# Mutating a minibinder against a pentapeptide repeat protein

Target, a pentapeptide repeat-containing protein from Bacillales (possibly a single domain): MKDDIIKKLALHKQWIDSIGKTGERLVVDEVDFRSIDVAEYPLDQSRLIASSFDGMNLKDKDLYAAHLYSSTFRSANLENAIFIKSEASYADFSNANLQKTNFVKSSCFETVFVRVDLRKAKLVNALFYQADFRDADLQDADIRDSSFEEVLFRGAQLKGVTGLEEATIRSINIGTVEQPEILAGKEARNWLIQQIHTP

Starting minibinder, 88 residues: DDFDEDDFDPDMPKLGMISKTGRAKVFVPDGALEKVEELPLKLLEHQVKFFEKMKNNPENSEEQKEKIKEYLEALKKRKEEKEEELKQ

A model of the two together, with the target as the first chain:
Amino acid sequence: MKDDIIKKLALHKQWIDSIGKTGERLVVDEVDFRSIDVAEYPLDQSRLIASSFDGMNLKDKDLYAAHLYSSTFRSANLENAIFIKSEASYADFSNANLQKTNFVKSSCFETVFVRVDLRKAKLVNALFYQADFRDADLQDADIRDSSFEEVLFRGAQLKGVTGLEEATIRSINIGTVEQPEILAGKEARNWLIQQIHTP
Amino acid sequence: DDFDEDDFDPDMPKLGMISKTGRAKVFVPDGALEKVEELPLKLLEHQVKFFEKMKNNPENSEEQKEKIKEYLEALKKRKEEKEEELKQ
């Protein structure tokens, strides 16, 4: 099983390097990558559904246009990682280091960002429907052109967030799942303004 | 250089785009039913839960509501099949 995945990683590298002329795109589900060294293998444009990267060092990793549905990155180091145009719905980043990550044009429906470090992340032109940012650190993140609807924000740190004027804020939940406190429209925007300018 | 990210995996359900009203729009694209057999259990679990919430979304056309109901039933059936298989 591990050797089979390493062969697929090598074929994916050929596929990337040849612009699709040789090799084979990485298409895997339900793989535990925690014992597999992926440092020298590209992961962009791959299918990595319901797979585990928990606790791994993935700093600077390129996940451009990767399909990551239901995959987990709990406590992973993803500093500077690239998720441009990725499909990260249902992914779990709980406790991950996501500083300076690039989520431009990503889809994050029901993505779990609980207790993540997202400082200085680019959350630009991305979709956050029912995403969970409870206790996340979003200080100095850029959210312009992104859409937020039914997003959990209880305990999130938002000081220094930029791009609110260009973001679409439909609704946020500043309570709990069990006892929601939904703010919509102007109320949601006003609450965010207050949090962004918190001393 | 002809790779288009939108064409990279065109048969996977796209869960959303920003509508003109700024709302994330959820829909079931053509071909999604045929892909249900290929979905891993955890994704089936997530999608069943998600589409149970979205099945009566008033922003969807009646046609899309019916597609969502049909897709949801296929997801549930496949999820039950995979759960039974894994007990072996």

The site is mostly strands and loops. Target Y69, Y90, F109 and Y129 form an aromatic patch, accompanied by charged residues such as target R25, R47, E149 and R170. The binder meets it with its second helix, two strands and several loops.

All structures and binding outcomes here come from computation, and none is measured. Mutations are always in the binder, and target residues are labelled as such. Each mutant is made from and compared with the current lead, initially the starting design.

## Around the aromatic patch

The first mutant combines E5I and M54Y. E5 has no stable partner, while M54 rests on target Y129. The pair is predicted to impair binding severely. Y54 reaches target F109 as well, but the binder shifts and D9 leaves target H67. The larger ring may be accommodated at the expense of contacts elsewhere.

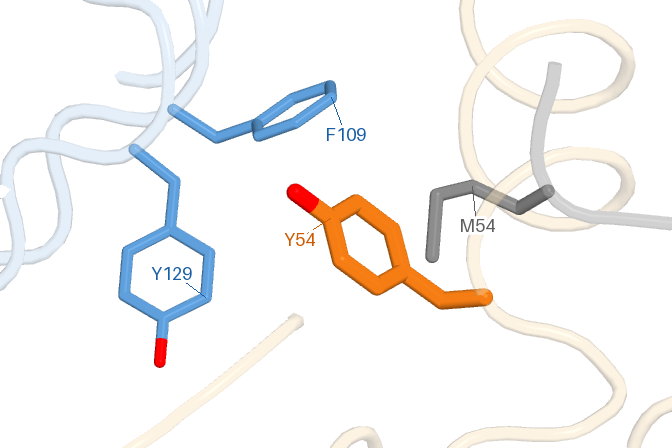
M54Y beside target F109 and Y129, with the old side chain gray, the new one orange and target residues blue. In every panel, a dashed line is a polar contact in that particular model; the discussion ignores those that don't recur across predictions.

M12F and M17F replace methionines that lie against target Y69 and graze target L127, respectively. Predicted binding is essentially unchanged, so the starting design stays. F12 adds target I49 and F17 brushes target F109, but F50 loses target E110, and these changes may cancel.

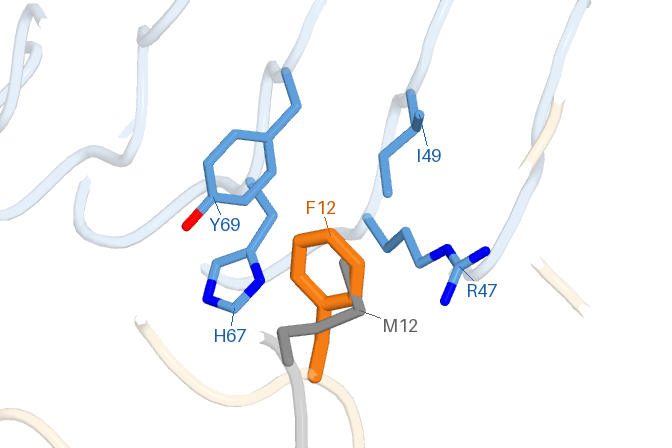
M12F among target R47, I49, H67 and Y69.

Next come L15F, N57R and P58K. L15 skims target F109, and the other two have no lasting contact. The predicted effect is positive, and all three enter the current lead. R57 lies on target Y129 and forms a salt bridge with target E149, plausibly outweighing repulsion from target R170. F15 lightly touches target Y69 and F109, while K58 stays free. No single mutation can be credited.

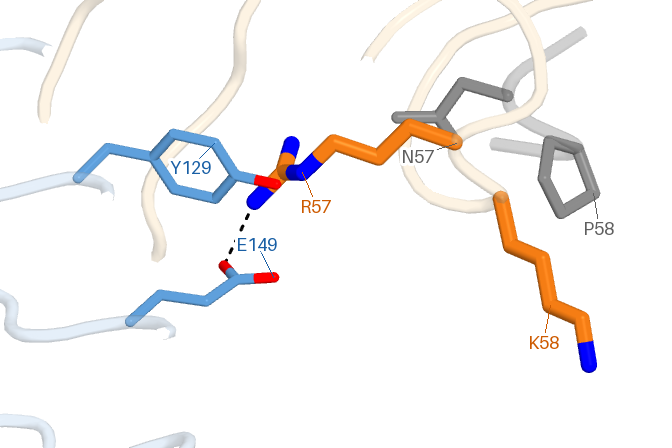
N57R and P58K with target Y129 and E149.

L41F and L43D alter the second helix, where L41 grazes target E30 and L43 nestles against target I49, Y69 and Y90. This mutant is predicted to weaken binding greatly. F41 finds no partner, and D43 pairs with target R47 but loses target I49 and Y90. A salt bridge seems a poor substitute for that hydrophobic packing.

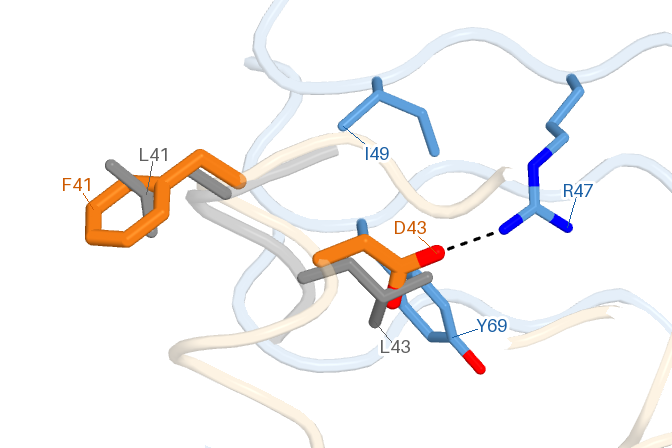
L43D and L41F near target R47, I49 and Y69, with the old binder overlaid on the new pose.

## The binder strands and the helix contacts

R23Y and E38S change an arginine close to target R170 and a glutamate in marginal contact with target D29 and R47. Together they are predicted to improve binding, and both are kept. Y23 leans on target T168 and R170, and S38 makes a backbone hydrogen bond with target R47. Relief of repulsion between the arginines is a likely contributor.

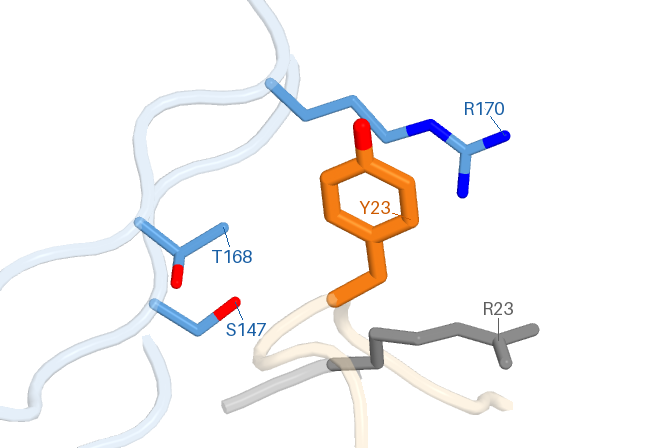
R23Y beside target S147, T168 and R170.

M12S, I18E and Y23F follow. M12 contacts target Y69, I18 covers target A126, L127 and S147, and Y23 meets target T168 and R170. The predicted effect is strongly negative. S12 moves to target H67, E18 only grazes target L127, and F23 retains just target R170. Putting a charge on a largely nonpolar surface may be costly, though all three positions lose packing.

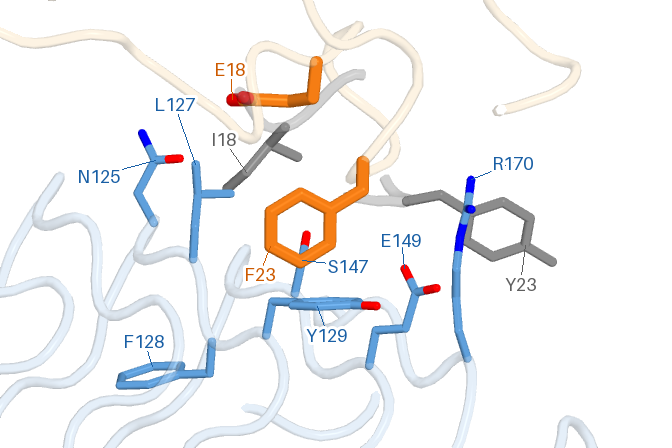
I18E and Y23F with target residues including L127, S147 and R170.

In the mutant G22S, A24K, E59D, the first two original residues make backbone hydrogen bonds with target S147, and E59 forms a salt bridge with target R170. The combination is predicted to weaken binding. None of the replacements holds a steady contact. Larger side chains may displace the strand, and aspartate may be too short to reach the arginine.

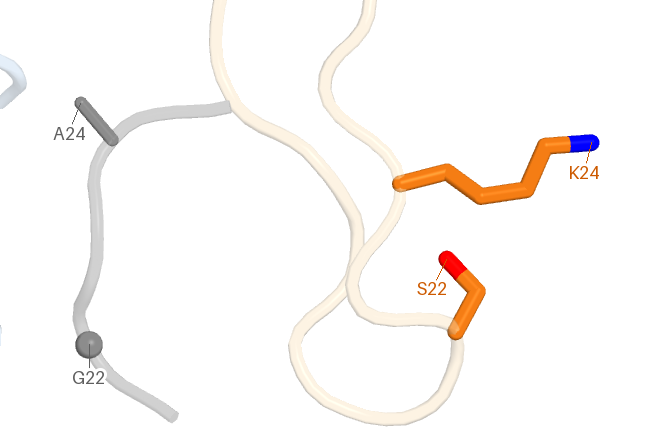
A24K and G22S, with the old binder overlaid on the new pose.

D2R, Y23W and L43V change an unengaged aspartate, the tyrosine on target T168 and R170, and the leucine on target I49, Y69 and Y90. They are predicted to impair binding sharply. R2 reaches target Y64 and W23 keeps the tyrosine's partners, but both V43 and Q47 lose target Y90. As with L43D, this suggests that leucine's reach matters.

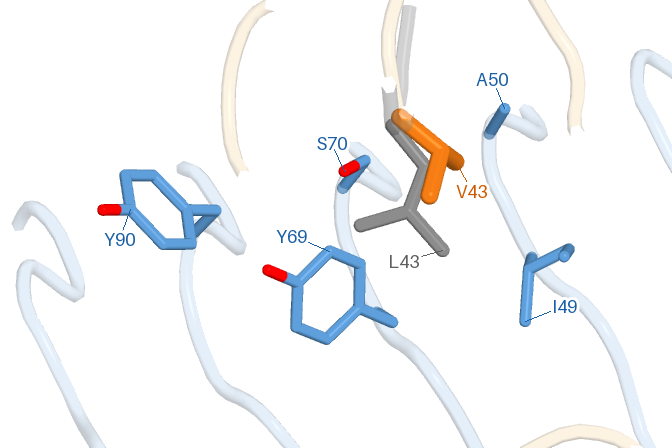
L43V among target I49, A50, Y69, S70 and Y90.

G16M comes with F50V. G16 sits at the fringe of target F109 and L127, while F50 spans target Y90, F109, E110 and Y129. The predicted effect is large and negative. V50 loses target F109 and Y129, M16 settles on target Y90 and F109, and the binder moves. Valine probably cannot cover the patch as a ring does, and methionine may compete for the space.

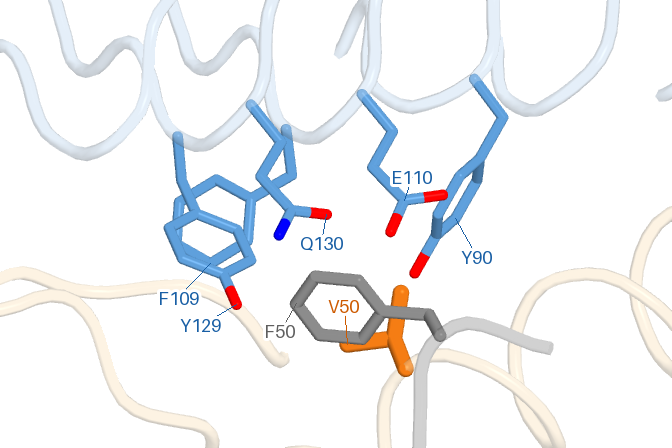
F50V with target Y90, F109, E110, Y129 and Q130.

## The N-terminal loop, strands and interface rim

F8Q and S19P replace loop residues with no consistent target contact. This mutant is predicted to strengthen binding and becomes the current lead. Q8 lies against target W15 and R25, with a backbone hydrogen bond to the latter, while P19 brushes target T168. The binder repositions, so that D9 pairs with target R47 and F15 meets target S89 and Y90, although I18 leaves target L127. The benefit may come from this new seating, which either mutation could encourage.

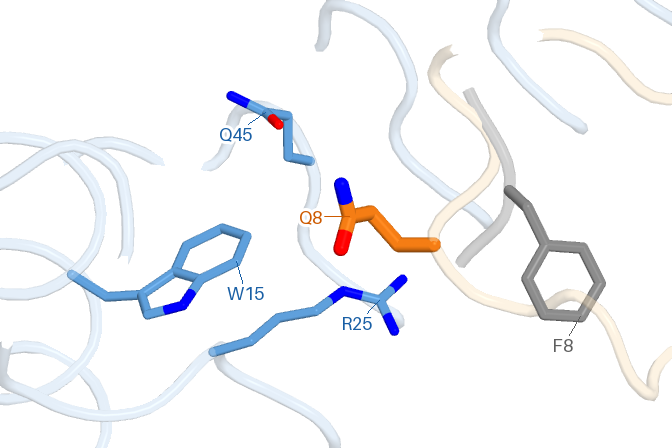
F8Q near target W15, R25 and Q45, with the old binder overlaid on the new pose.

D4E and F15W enlarge an aspartate salt-bridged to target K85 and a ring resting on target S89, Y90 and F109. The pair is predicted to weaken binding substantially. W15 keeps those partners and adds target Y69, but E4 hardly reaches target K85, D6 loses its bridge to that lysine, and M17 leaves target F109 and F128. Extra bulk at either position may disturb the wider fit.

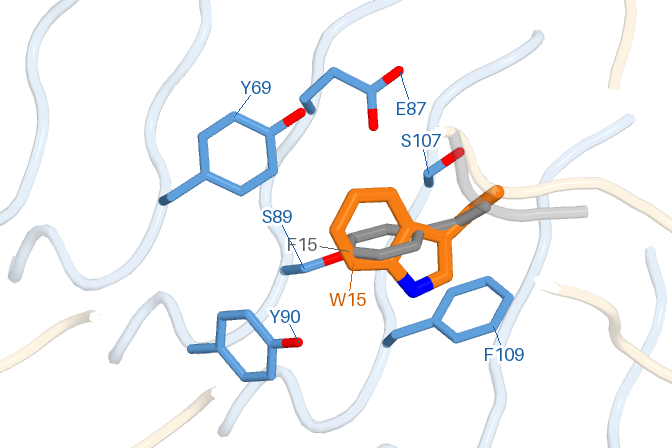
F15W with target residues including Y69, S89, Y90 and F109.

T21W, K25Y and K42Y introduce aromatic rings. T21 makes a backbone hydrogen bond with target R170, K25 skims target F109, and K42 skims target A50 and S70. A strongly negative effect is predicted. Y42 engages target D29, E30, I49 and A50, yet W21 loses the hydrogen bond and Y25 has no stable partner. M12, F15 and M17 each lose an aromatic contact, so gains at the rim apparently fail to offset losses elsewhere.

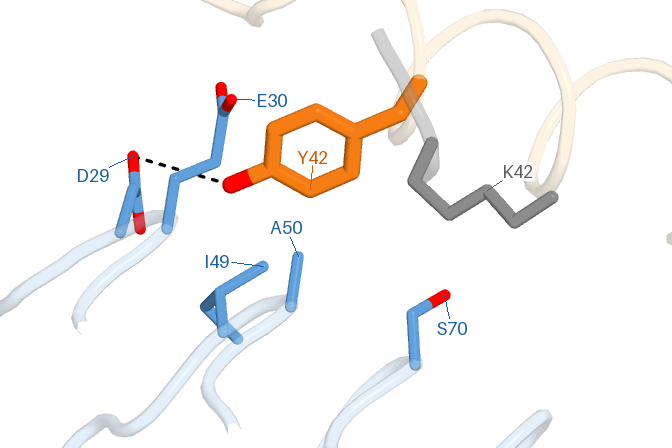
K42Y beside target D29, E30, I49, A50 and S70.

F15L, K25V and F27G are tried together. F15 covers target S89, Y90 and F109, K25 grazes target F109, and F27 is unengaged. The mutant is predicted to impair binding heavily. L15 keeps only target F109, V25 and G27 have no steady partners, and Q8 separates from target W15. Reduced coverage at position 15 may contribute, but the contacts do not reveal what F27G does.

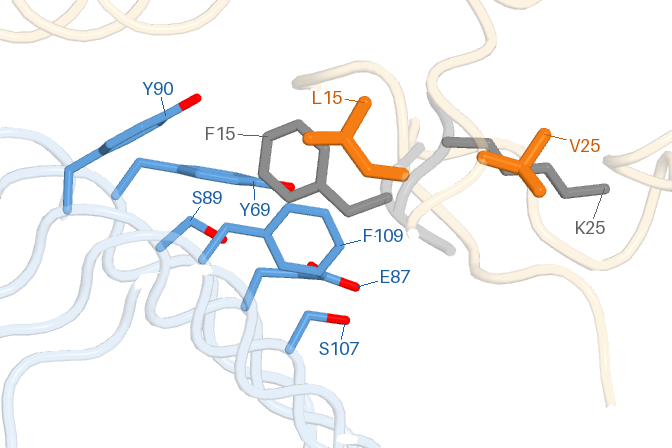
F15L and K25V with target residues including S89, Y90 and F109.

F15E and R57H replace the same ring on target S89, Y90 and F109, along with the arginine paired with target E149. Here the predicted effect is severely negative. E15 disengages, H57 only brushes target Y129 and E149, and the binder shifts, with Q8 losing its contacts. Glutamate likely suits the aromatic surface poorly, while the shorter, mostly neutral histidine is unlikely to sustain a salt bridge.

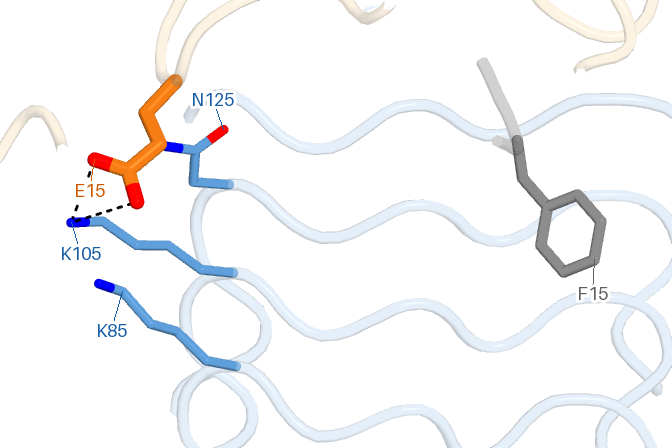
F15E with target K85, K105 and N125, with the old binder overlaid on the new pose.

Q8D, P13F and T21Y all fall in loops. Q8 contacts target W15 and R25, P13 grazes target Y69, and T21 has its backbone hydrogen bond with target R170. These mutations are predicted to weaken binding greatly. F13 gains a backbone hydrogen bond with target Y69, but D8 and Y21 disengage, and F15 leaves target S89 and Y90. Aspartate does not pair with target R25, suggesting that loop shape matters more here than charge.

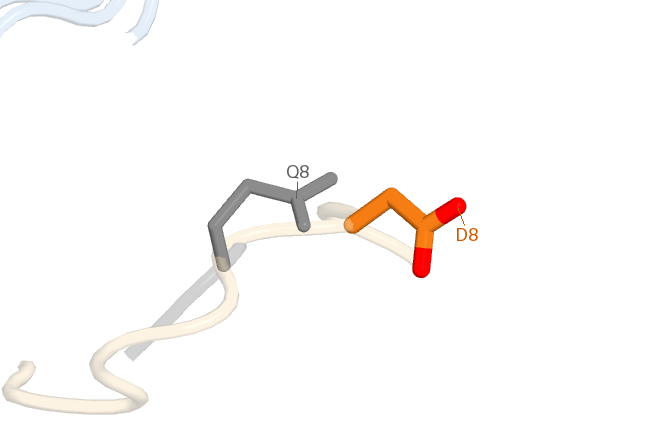
Q8D, with the old binder overlaid on the new pose.

## The whole interface

The best design is the F8Q, S19P mutant, which also carries L15F, R23Y, E38S, N57R and P58K. Together these are predicted to improve binding greatly over the start, and the interface is modelled with confidence.

Final sequence: DDFDEDDQDPDMPKFGMIPKTGYAKVFVPDGALEKVESLPLKLLEHQVKFFEKMKNRKENSEEQKEKIKEYLEALKKRKEEKEEELKQ

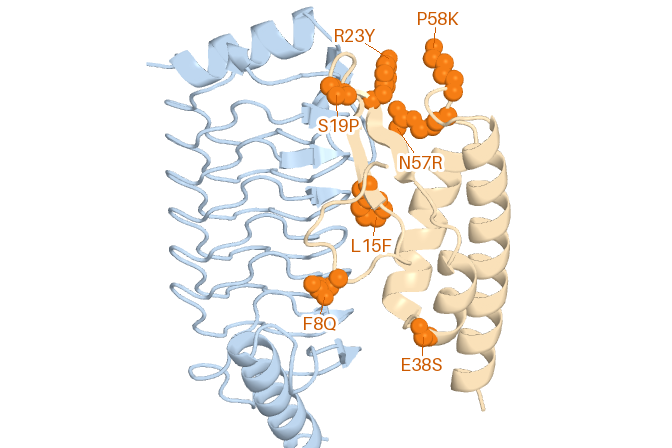
The final complex, with the target pale blue, the binder pale orange and side chains that differ from the start as orange spheres.

The predictions favor close hydrophobic coverage of the aromatic patch, though mutations always come in groups and each positional preference is an inference. On the helix, they favor leucine at 43 against target I49, Y69 and Y90, phenylalanine at 50 across target Y90, F109 and Y129, and methionine at 54 on target Y129. On the strands, they favor phenylalanine at 15 and small residues at 22 and 24, with M17 spreading from target F109 to F148.

Around this core, the favored design matches the target's charges: D4 and D6 with target K85, D9 with target R25 and R47, K53 with target E110, and R57 with target E149. Glutamine at 8 suits target W15 and R25, while threonine at 21 and tyrosine at 23 suit target R170.

The predictions argue against acidic residues at 15, 18 or 43, valine at 43 or 50, and large rings at 21. They also discourage added bulk that gains a local contact while displacing others.